# A minibinder on the loops of a DUF2849 protein

The binder covers a surface of a bacterial DUF2849 domain-containing protein where loops run between strands and helices, mixing acidic and polar side chains with a few hydrophobic ones. It is a 93-residue minibinder that meets this surface with its strands and the loops that join them.

Target sequence: MTTEKGKALTANRLDDGLVVFLTRSGDWSPRIDDAAVAQEAEAASALEARGHAAEAGNLVTDAYLIDVERVDGRVRPSHIRERIRTLGPTVRTDLGKQAEGAGGGFQATAP

Starting binder: SSFRNPVFIRDVKSNREYPVISEKDRKELRRLAIEVAKDRSKEAIRKLKNLGKKVVGEESDDASVKLNRRGDFAAILVPIGKSGKVLIFLNLQ

In silico complex, binder last:
């Protein structure tokens, strides 16, 4: 497999604050492996427009494009700060995102 | 444990935790967010934005507030510096 480079559209979902990604089907997933990856500027602009529409509809907030790579079916951000964000905060009540136990997100003072 | 209304602070670009918010500020953030969810009071929105900026430690002026469709979750976005931002998420249930 070769590395595919492109852009994905990420945001925070307003219903739970999770980091989410716009998928090819137009829904939102907390799993970056489900992200639609745009390899050309026109496709990236389309993702951005759909993200802004979801933001206007109060489904998500702070929608923006990030650089990503796809390797062997796995997607990961190209920049370290976005990789850290993708792991996301979790408080033992996560919905399947990988928890970063040492400083991996937010101070949810939940036990 | 039964913590009911967590307040989350996050630097969106780095996903790092922000310093601990005092319990007084947490309670007031939640109270104001519930007030905003009930009636979109301009004064409550202004107060919520101002407290969000205070707890983030920013004096800039363009914080924003959004509610989810059900009105049971709120986000405060606080710009920091030239291009950074912090999101505060409030579960209002």
């Amino acid at each position: 497999m070769t590395t595919e480079k492109g852009k994905a559209l990420t945001a925070n979902r307003l219903d739970d604050g999770l980091v989410v990604f716009l998928t090819r089907s137009g829904d939102w997933s907390p799993r970056i492996d489900d992200a639609a990856v745009a390899q050309e500027a026109e496709a990236a602009s389309a993702l951005e427009a759909r993200g802004h529409a979801a933001e206007a509809g109060n489904l998500v907030t702070d929608a923006y494009l990030i650089d990503v790579e796809r390797v062997d079916g796995r997607v990961r951000p190209s920049h370290i700060r976005e990789r850290i964000r993708t792991l996301g905060p979790t408080v033992r009540t996560d919905l399947g995102k990988q928890a970063e136990g040492a400083g991996g997100g937010f101070q949810a003072t939940a036990p | 444990s039964s913590f009911r209304n967590p307040v989350f602070i996050r630097d969106v670009k780095s996903n790092r935790e922000y310093p601990v918010i005092s319990e007084k500020d947490r309670k007031e953030l939640r109270r104001l967010a519930i007030e905003v969810a009930k009636d979109r009071s301009k004064e409550a929105i202004r107060k919520l934005k101002n407290l969000g900026k205070k707890v983030v430690g920013e004096e800039s002026d363009d914080a924003s507030v959004k509610l989810n469709r059900r009105g049971d979750f709120a986000a405060i976005l606080v710009p920091i510096g030239k291009s950074g931002k912090v999101l505060i998420f409030l579960n209002l249930q």

All structures and binding changes here are computed predictions, with nothing measured at the bench. Each variant is built on the running best, initially the starting binder, and compared with it. Substitutions are always in the binder, and target residues are marked as such.

## The sheet and its loops

The first variant combines K66→L, R69→K and K85→Q. K66, on strand 2, lies against target L14 and hydrogen-bonds to target N58 and the E55 backbone. Loop residue R69 bonds to the backbone of target G57, and K85, on strand 4, forms a salt bridge with target D62.

With these substitutions in place, the target is predicted to be engaged far worse than by the running best. No reliable pose emerges. Leucine cannot donate lysine's hydrogen bonds and glutamine lacks its charge, so lost polar contacts are a plausible cause, though no single substitution can be blamed.

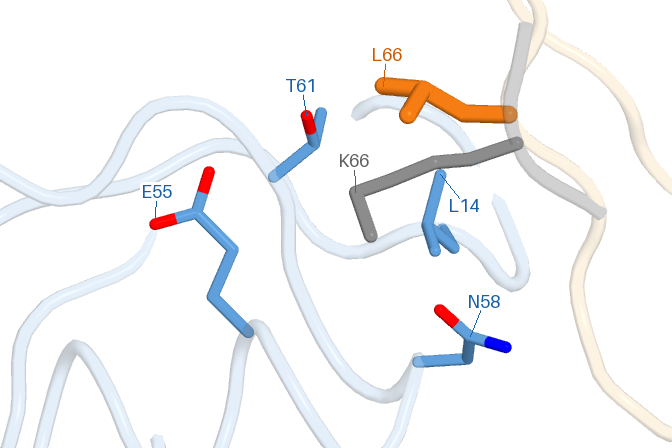
K66→L laid onto the earlier pose, with the old side chain gray, the new one orange, and target L14, E55, N58 and T61 blue. Only one of the repeated predictions is pictured each time, with dashes for its possible hydrogen bonds; the description keeps to bonds found in a majority of the models.

Next come V7→S, V12→Q and F89→E. On strand 1, V7 has no persistent contact, while V12 makes a backbone hydrogen bond to target R85. F89, on strand 4, rests against target N12, G17 and T61.

With these introduced, the predicted affinity falls sharply, and the binder cannot be placed with confidence. I suspect the carboxylate is unwelcome where the ring sat, near an acidic target loop, but losing valines could also weaken the sheet.

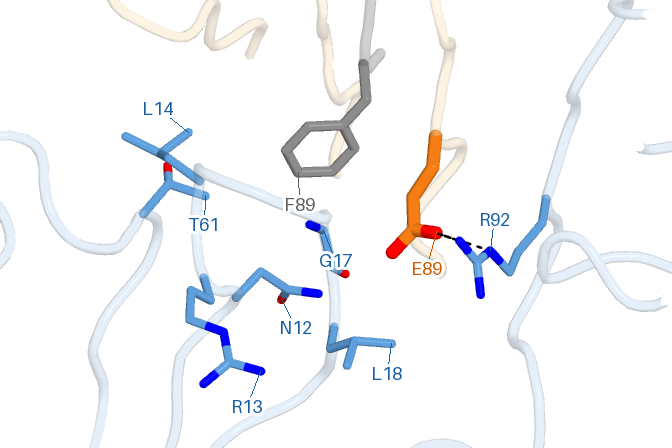
F89→E among target N12, L14, G17 and T61.

Another variant carries R10→Y, K13→D and F89→Q. R10, on strand 1, bonds to the backbone of target G17 and leans on target P89. K13, in the following loop, only grazes target Y64, R81 and E82, and F89 sits as before.

If the binder takes on this set, its engagement will likely be impaired. The pose is too uncertain to read. Glutamine is neutral, so any cost at position 89 would presumably come from losing the ring, although either of the other substitutions could be responsible.

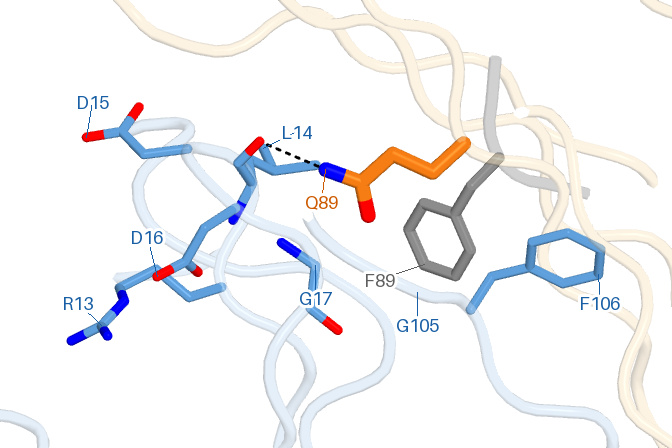
F89→Q beside target L14, D15, D16 and G17.

F8→L alters a strand 1 residue that has no lasting contact with the target. This variant comes out as a likely looser binder than the running best. Leucine finds no steady partner either, but the pose shifts and K66 loses its hydrogen bond to target N58. The local contacts do not explain this, so the effect may be indirect.

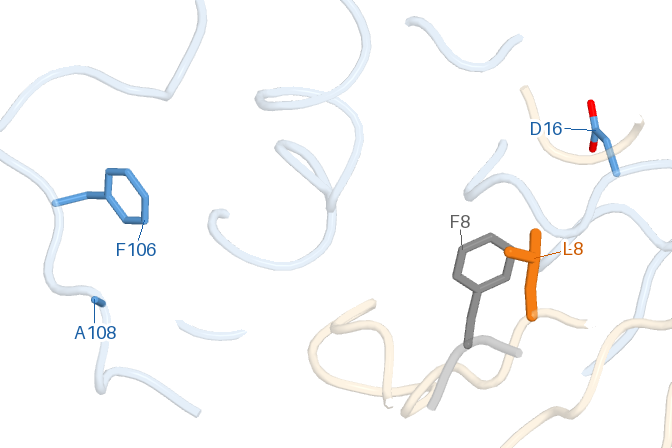
F8→L with target D16, F106 and A108.

F8→R is then tried with N15→M and L67→N. F8 has no regular partner, loop residue N15 rests on target R85, and L67, on strand 2, brushes target L14 and N58.

In terms of binding, the variant is predicted to be impaired. It yields no dependable pose. Polar replacements for the hydrophobic F8 and L67 might unsettle the binder's own packing, but their effects cannot be separated from that of N15→M.

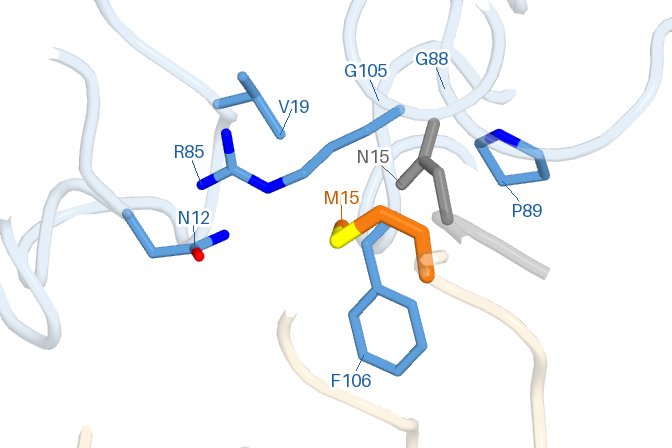
N15→M with target N12, R85 and P89.

K85→M, on its own, replaces the lysine that lies against target D62 and pairs with its charge. As I read the prediction, this is a loss for binding. The binder's placement becomes uncertain. Methionine is similarly long and flexible but neutral, which suggests that the positive charge is what counts opposite this aspartate.

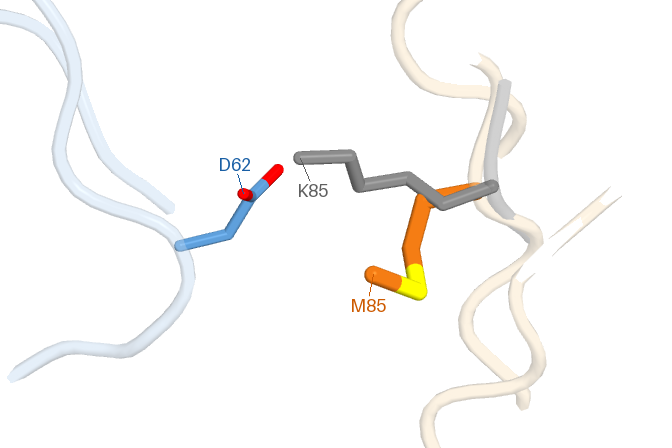
K85→M laid onto the earlier pose, opposite target D62.

R10→P, A75→M and K85→N come together. R10 contacts target G17 and P89, A75 on strand 3 just reaches target L14 and T61, and K85 pairs with target D62.

With these in place, the modelled binder engages the target far worse than the running best. No trustworthy pose is found. Asparagine again removes the charge at 85, proline may disrupt strand 1, and methionine may crowd the interface, with each one's share unknown. The starting binder remains the running best.

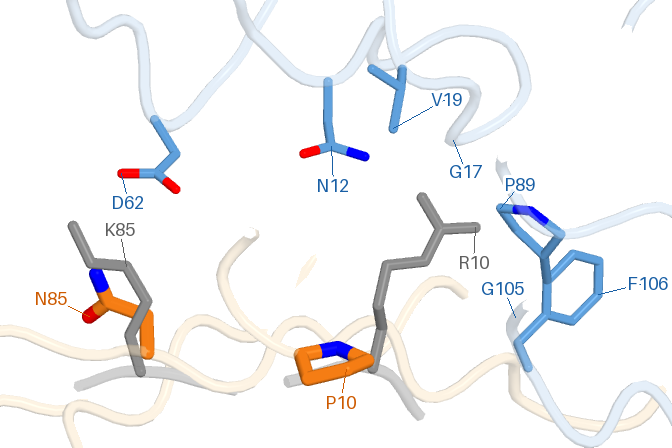
R10→P and K85→N laid onto the earlier pose, with target G17, D62 and P89.

## Around target D15 and D62

F73→M changes the strand 3 ring that lies across target L14, D15 and D16. With methionine introduced, the computed affinity rises, and this variant becomes the running best. The pose shifts, and M73 settles against target D15 alone. Since the footprint shrinks, added contact does not explain the gain; perhaps a flexible side chain lets the sheet seat more comfortably against this loop.

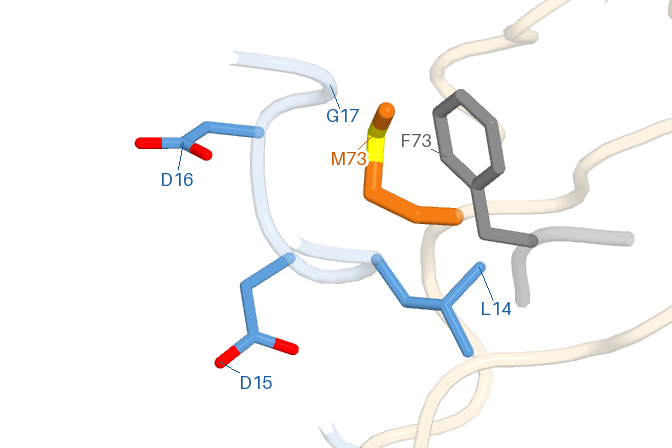
F73→M beside target L14, D15, D16 and G17.

On that background come D11→L, V12→S and K66→R. D11, on strand 1, has no stable contact, and V12 now rests on target R85. K66 touches target L14 and bonds to the backbone of target E55.

If the binder takes on all three, its engagement will likely be greatly enhanced, and they are carried forward. In the shifted pose, L11 skims target R85 and S12 hydrogen-bonds to target D62. R66 keeps the lysine's contacts and adds a hydrogen bond to target N58. Some packing is lost, by M73, K85 and L87 against target D15, D62 and T61 respectively. A hydroxyl suits a carboxylate, and a guanidinium can span neighbouring acceptors, so the new bonds may outweigh those losses, but the gain belongs to the set.

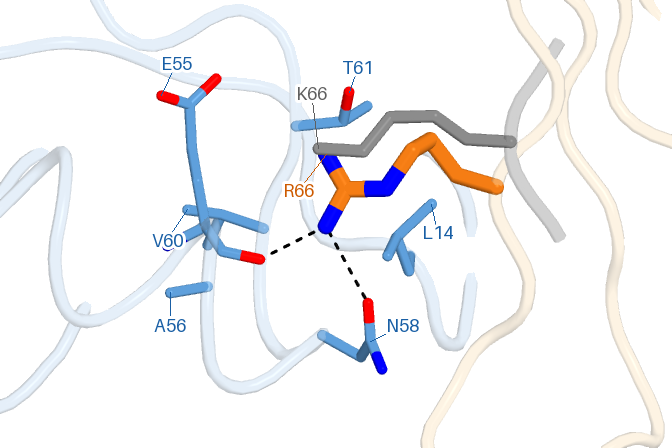
K66→R with target L14, E55 and N58.

L11→D puts the original aspartate back in place of the leucine that skims target R85. The result is a binder likely looser than the running best. D11 again has no steady contact, and the pose shifts, returning M73 to target D15. The reversal shows that leucine contributes in its own right. So light a contact hardly explains why; leucine may simply support the strand better than aspartate does.

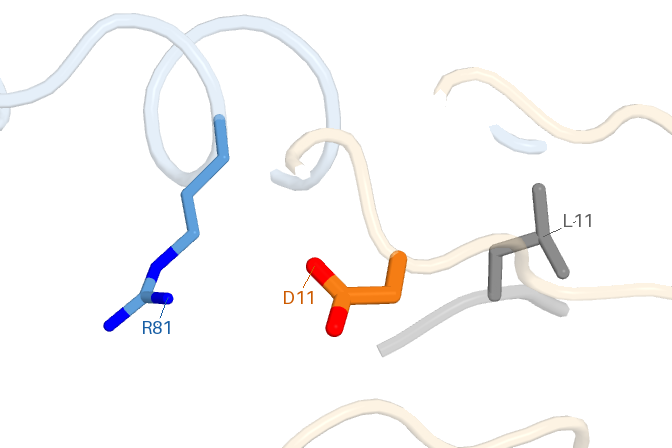
L11→D with target R81, the old binder laid onto the new pose.

N68→Y alters the loop after strand 2, where the asparagine sits against target L14 and hydrogen-bonds to target D15. For binding, this variant is predicted to be severely impaired. The binder adopts a different pose, with Y68 against target L14, E55 and T61 and hydrogen-bonded to that glutamate. The ring probably cannot fit where the small amide did, and its new contacts seem to come at the expense of the original arrangement.

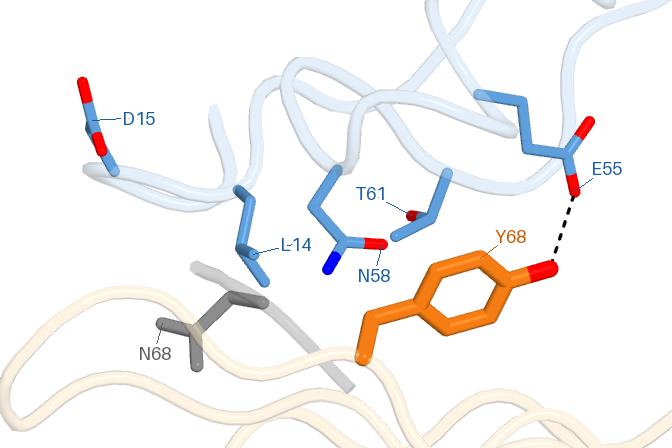
N68→Y among target L14, D15, E55 and T61.

## The loop facing target Y64

K13→R changes a binder loop residue that now lies against target Y64. My reading is that this is a predicted gain for binding, and it joins the running best. The arginine keeps the tyrosine contact and adds a salt bridge to target D62. As the pose adjusts, L77 meets target T61 and F89 leaves target N12. Arginine's longer reach and flat, charged end probably let it serve the ring and the carboxylate together.

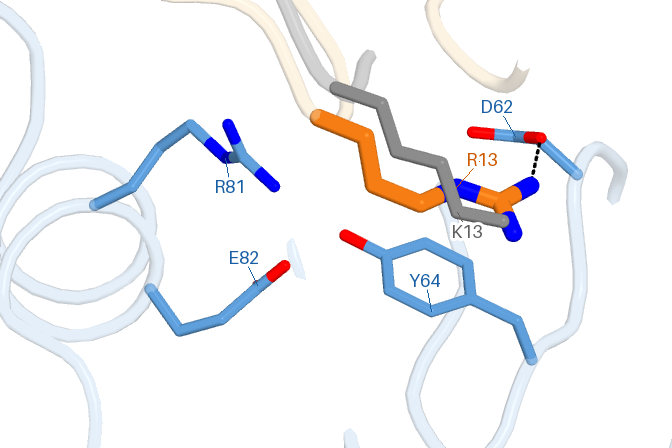
K13→R with target D62, Y64, R81 and E82.

R13→I then replaces that arginine, which spans target D62 and Y64. With isoleucine in place, the target is expected to be engaged far worse than by the running best. Both contacts disappear, and I13 lies against target R81 instead. The shifted pose brings F8, R66 and K85 against target F106, E55 and D62 respectively, while L77 loses target T61. The added packing apparently cannot make up for a long, cationic side chain here.

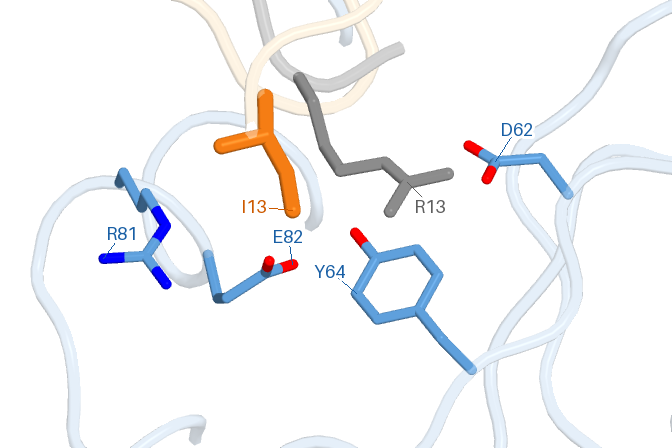
R13→I with target D62, Y64, R81 and E82.

## Strand 4 and the edges at target N58 and R81

F89→D replaces the strand 4 ring, which at this point covers target L14 and G17. With aspartate introduced, the predicted affinity drops steeply. No credible pose remains. Covering a leucine and a glycine probably calls for a broad nonpolar face, which a short carboxylate cannot offer. That also fits the earlier variants carrying glutamate or glutamine here, although only this one isolates the position.

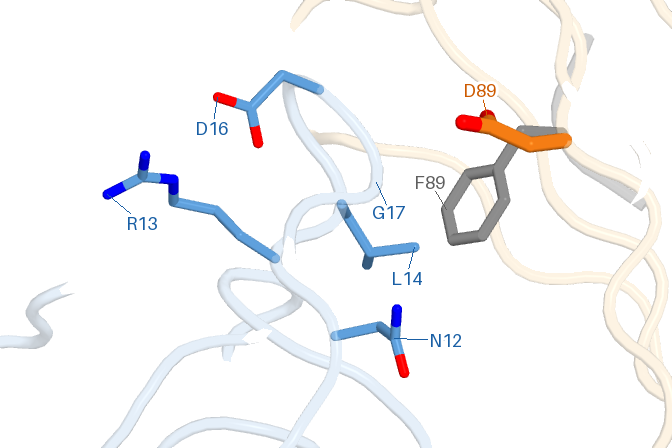
F89→D laid onto the earlier pose, with target L14, D16 and G17.

S14→T, R69→P and L87→H are made together. Loop residue S14 grazes target R81, R69 bonds to the backbone of target G57 and touches target N58, and L87, on strand 4, rests on target N12.

If the binder adopts these, its engagement will likely be enhanced, so the variant becomes the running best. T14 still only grazes target R81, while P69 lies against target N58 and L59. H87 contacts target N12, T61 and D62 and hydrogen-bonds to the threonine. With the shift in pose, S12 meets target Y64, R70 meets target D15, and L67 gains a backbone hydrogen bond to target N58, though R66 leaves target L14. Proline may stiffen its loop usefully, and histidine seems suited to its polar surroundings, but none of the three is tested alone.

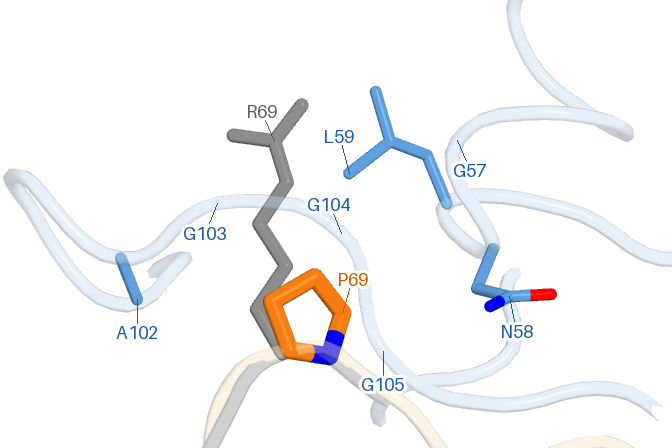
R69→P with target G57, N58 and L59, the old binder laid onto the new pose.

T14→Y puts a ring in place of the threonine that lightly touches target R81. This binder is likely much looser than the running best. Y14 makes no more than the same glancing contact, while the pose shifts and S12 loses its packing against target Y64. These changes scarcely account for so large a drop; the bulkier side chain may disturb the stretch that presents the binder's S12 and R13.

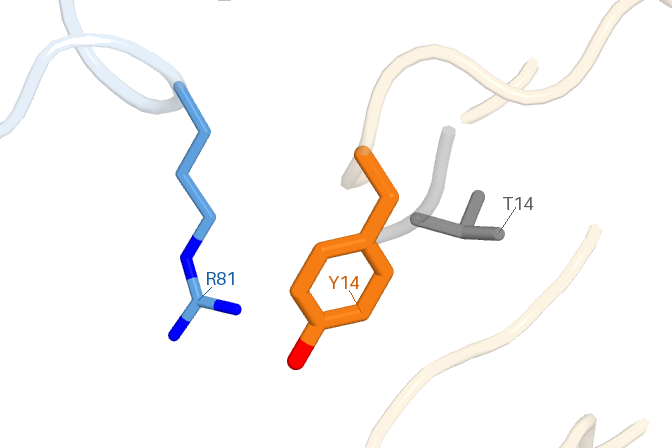
T14→Y with target R81, the old binder laid onto the new pose.

L67→S changes the strand 2 residue whose backbone hydrogen-bonds to target N58. To my eye, the prediction marks a loss for binding. Serine keeps that bond, but the pose shifts and P69 comes away from target L59. Leucine probably helps hold this strand and its loop in position, which would also fit the earlier variant containing L67→N.

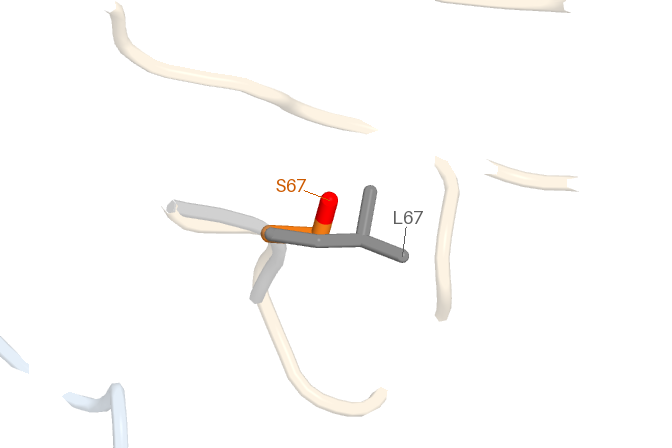
L67→S, the old binder laid onto the new pose, with no target residue near enough to draw.

## The whole interface

The best design overall carries D11→L, V12→S, K13→R, S14→T, K66→R, R69→P, F73→M and L87→H. It is predicted to bind far better than the starting binder, and its interface is modelled with confidence.

Final binder: SSFRNPVFIRLSRTNREYPVISEKDRKELRRLAIEVAKDRSKEAIRKLKNLGKKVVGEESDDASVRLNPRGDMAAILVPIGKSGKVHIFLNLQ

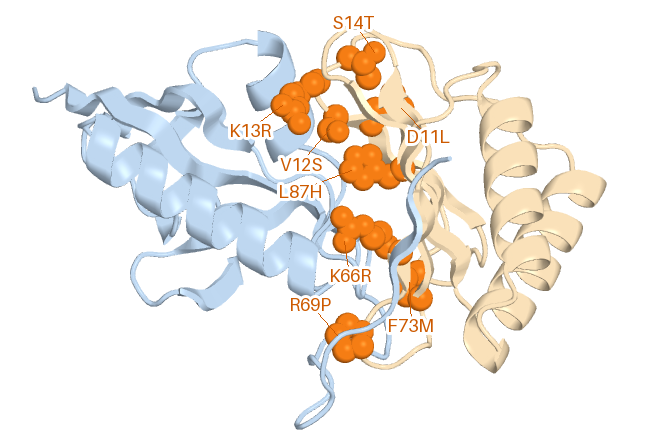
The final complex, with the target pale blue, the binder pale orange, and side chains that differ from the start as orange spheres.

Around target D62, the predictions favor positive charge and hydrogen-bond donors. The binder's R13 and K85 form salt bridges with it, and both are supported by single substitutions. S12 hydrogen-bonds to it and joins R13 against target Y64, while H87 bonds to target T61, which L77 also touches. The evidence for S12 and H87 comes only from combined substitutions.

Along the target's stretch from L14 to G17, they favor nonpolar cover from F89 and F8 and a flexible methionine at 73, with the small amide of N68 and the charge of R70 meeting target D15. From target E55 to L59, the favored design uses the hydrogen bonds of R66, the backbone of L67 and the ring of P69, although the arginine and proline likewise arrive with other changes.

The predictions argue against neutralizing positions 13 and 85, putting an acid at 89, or introducing a bulky tyrosine at 14 or 68. They also favor keeping phenylalanine at 8 and leucine at 11 and 67, whose side chains seem to matter even when they make little direct contact with the target.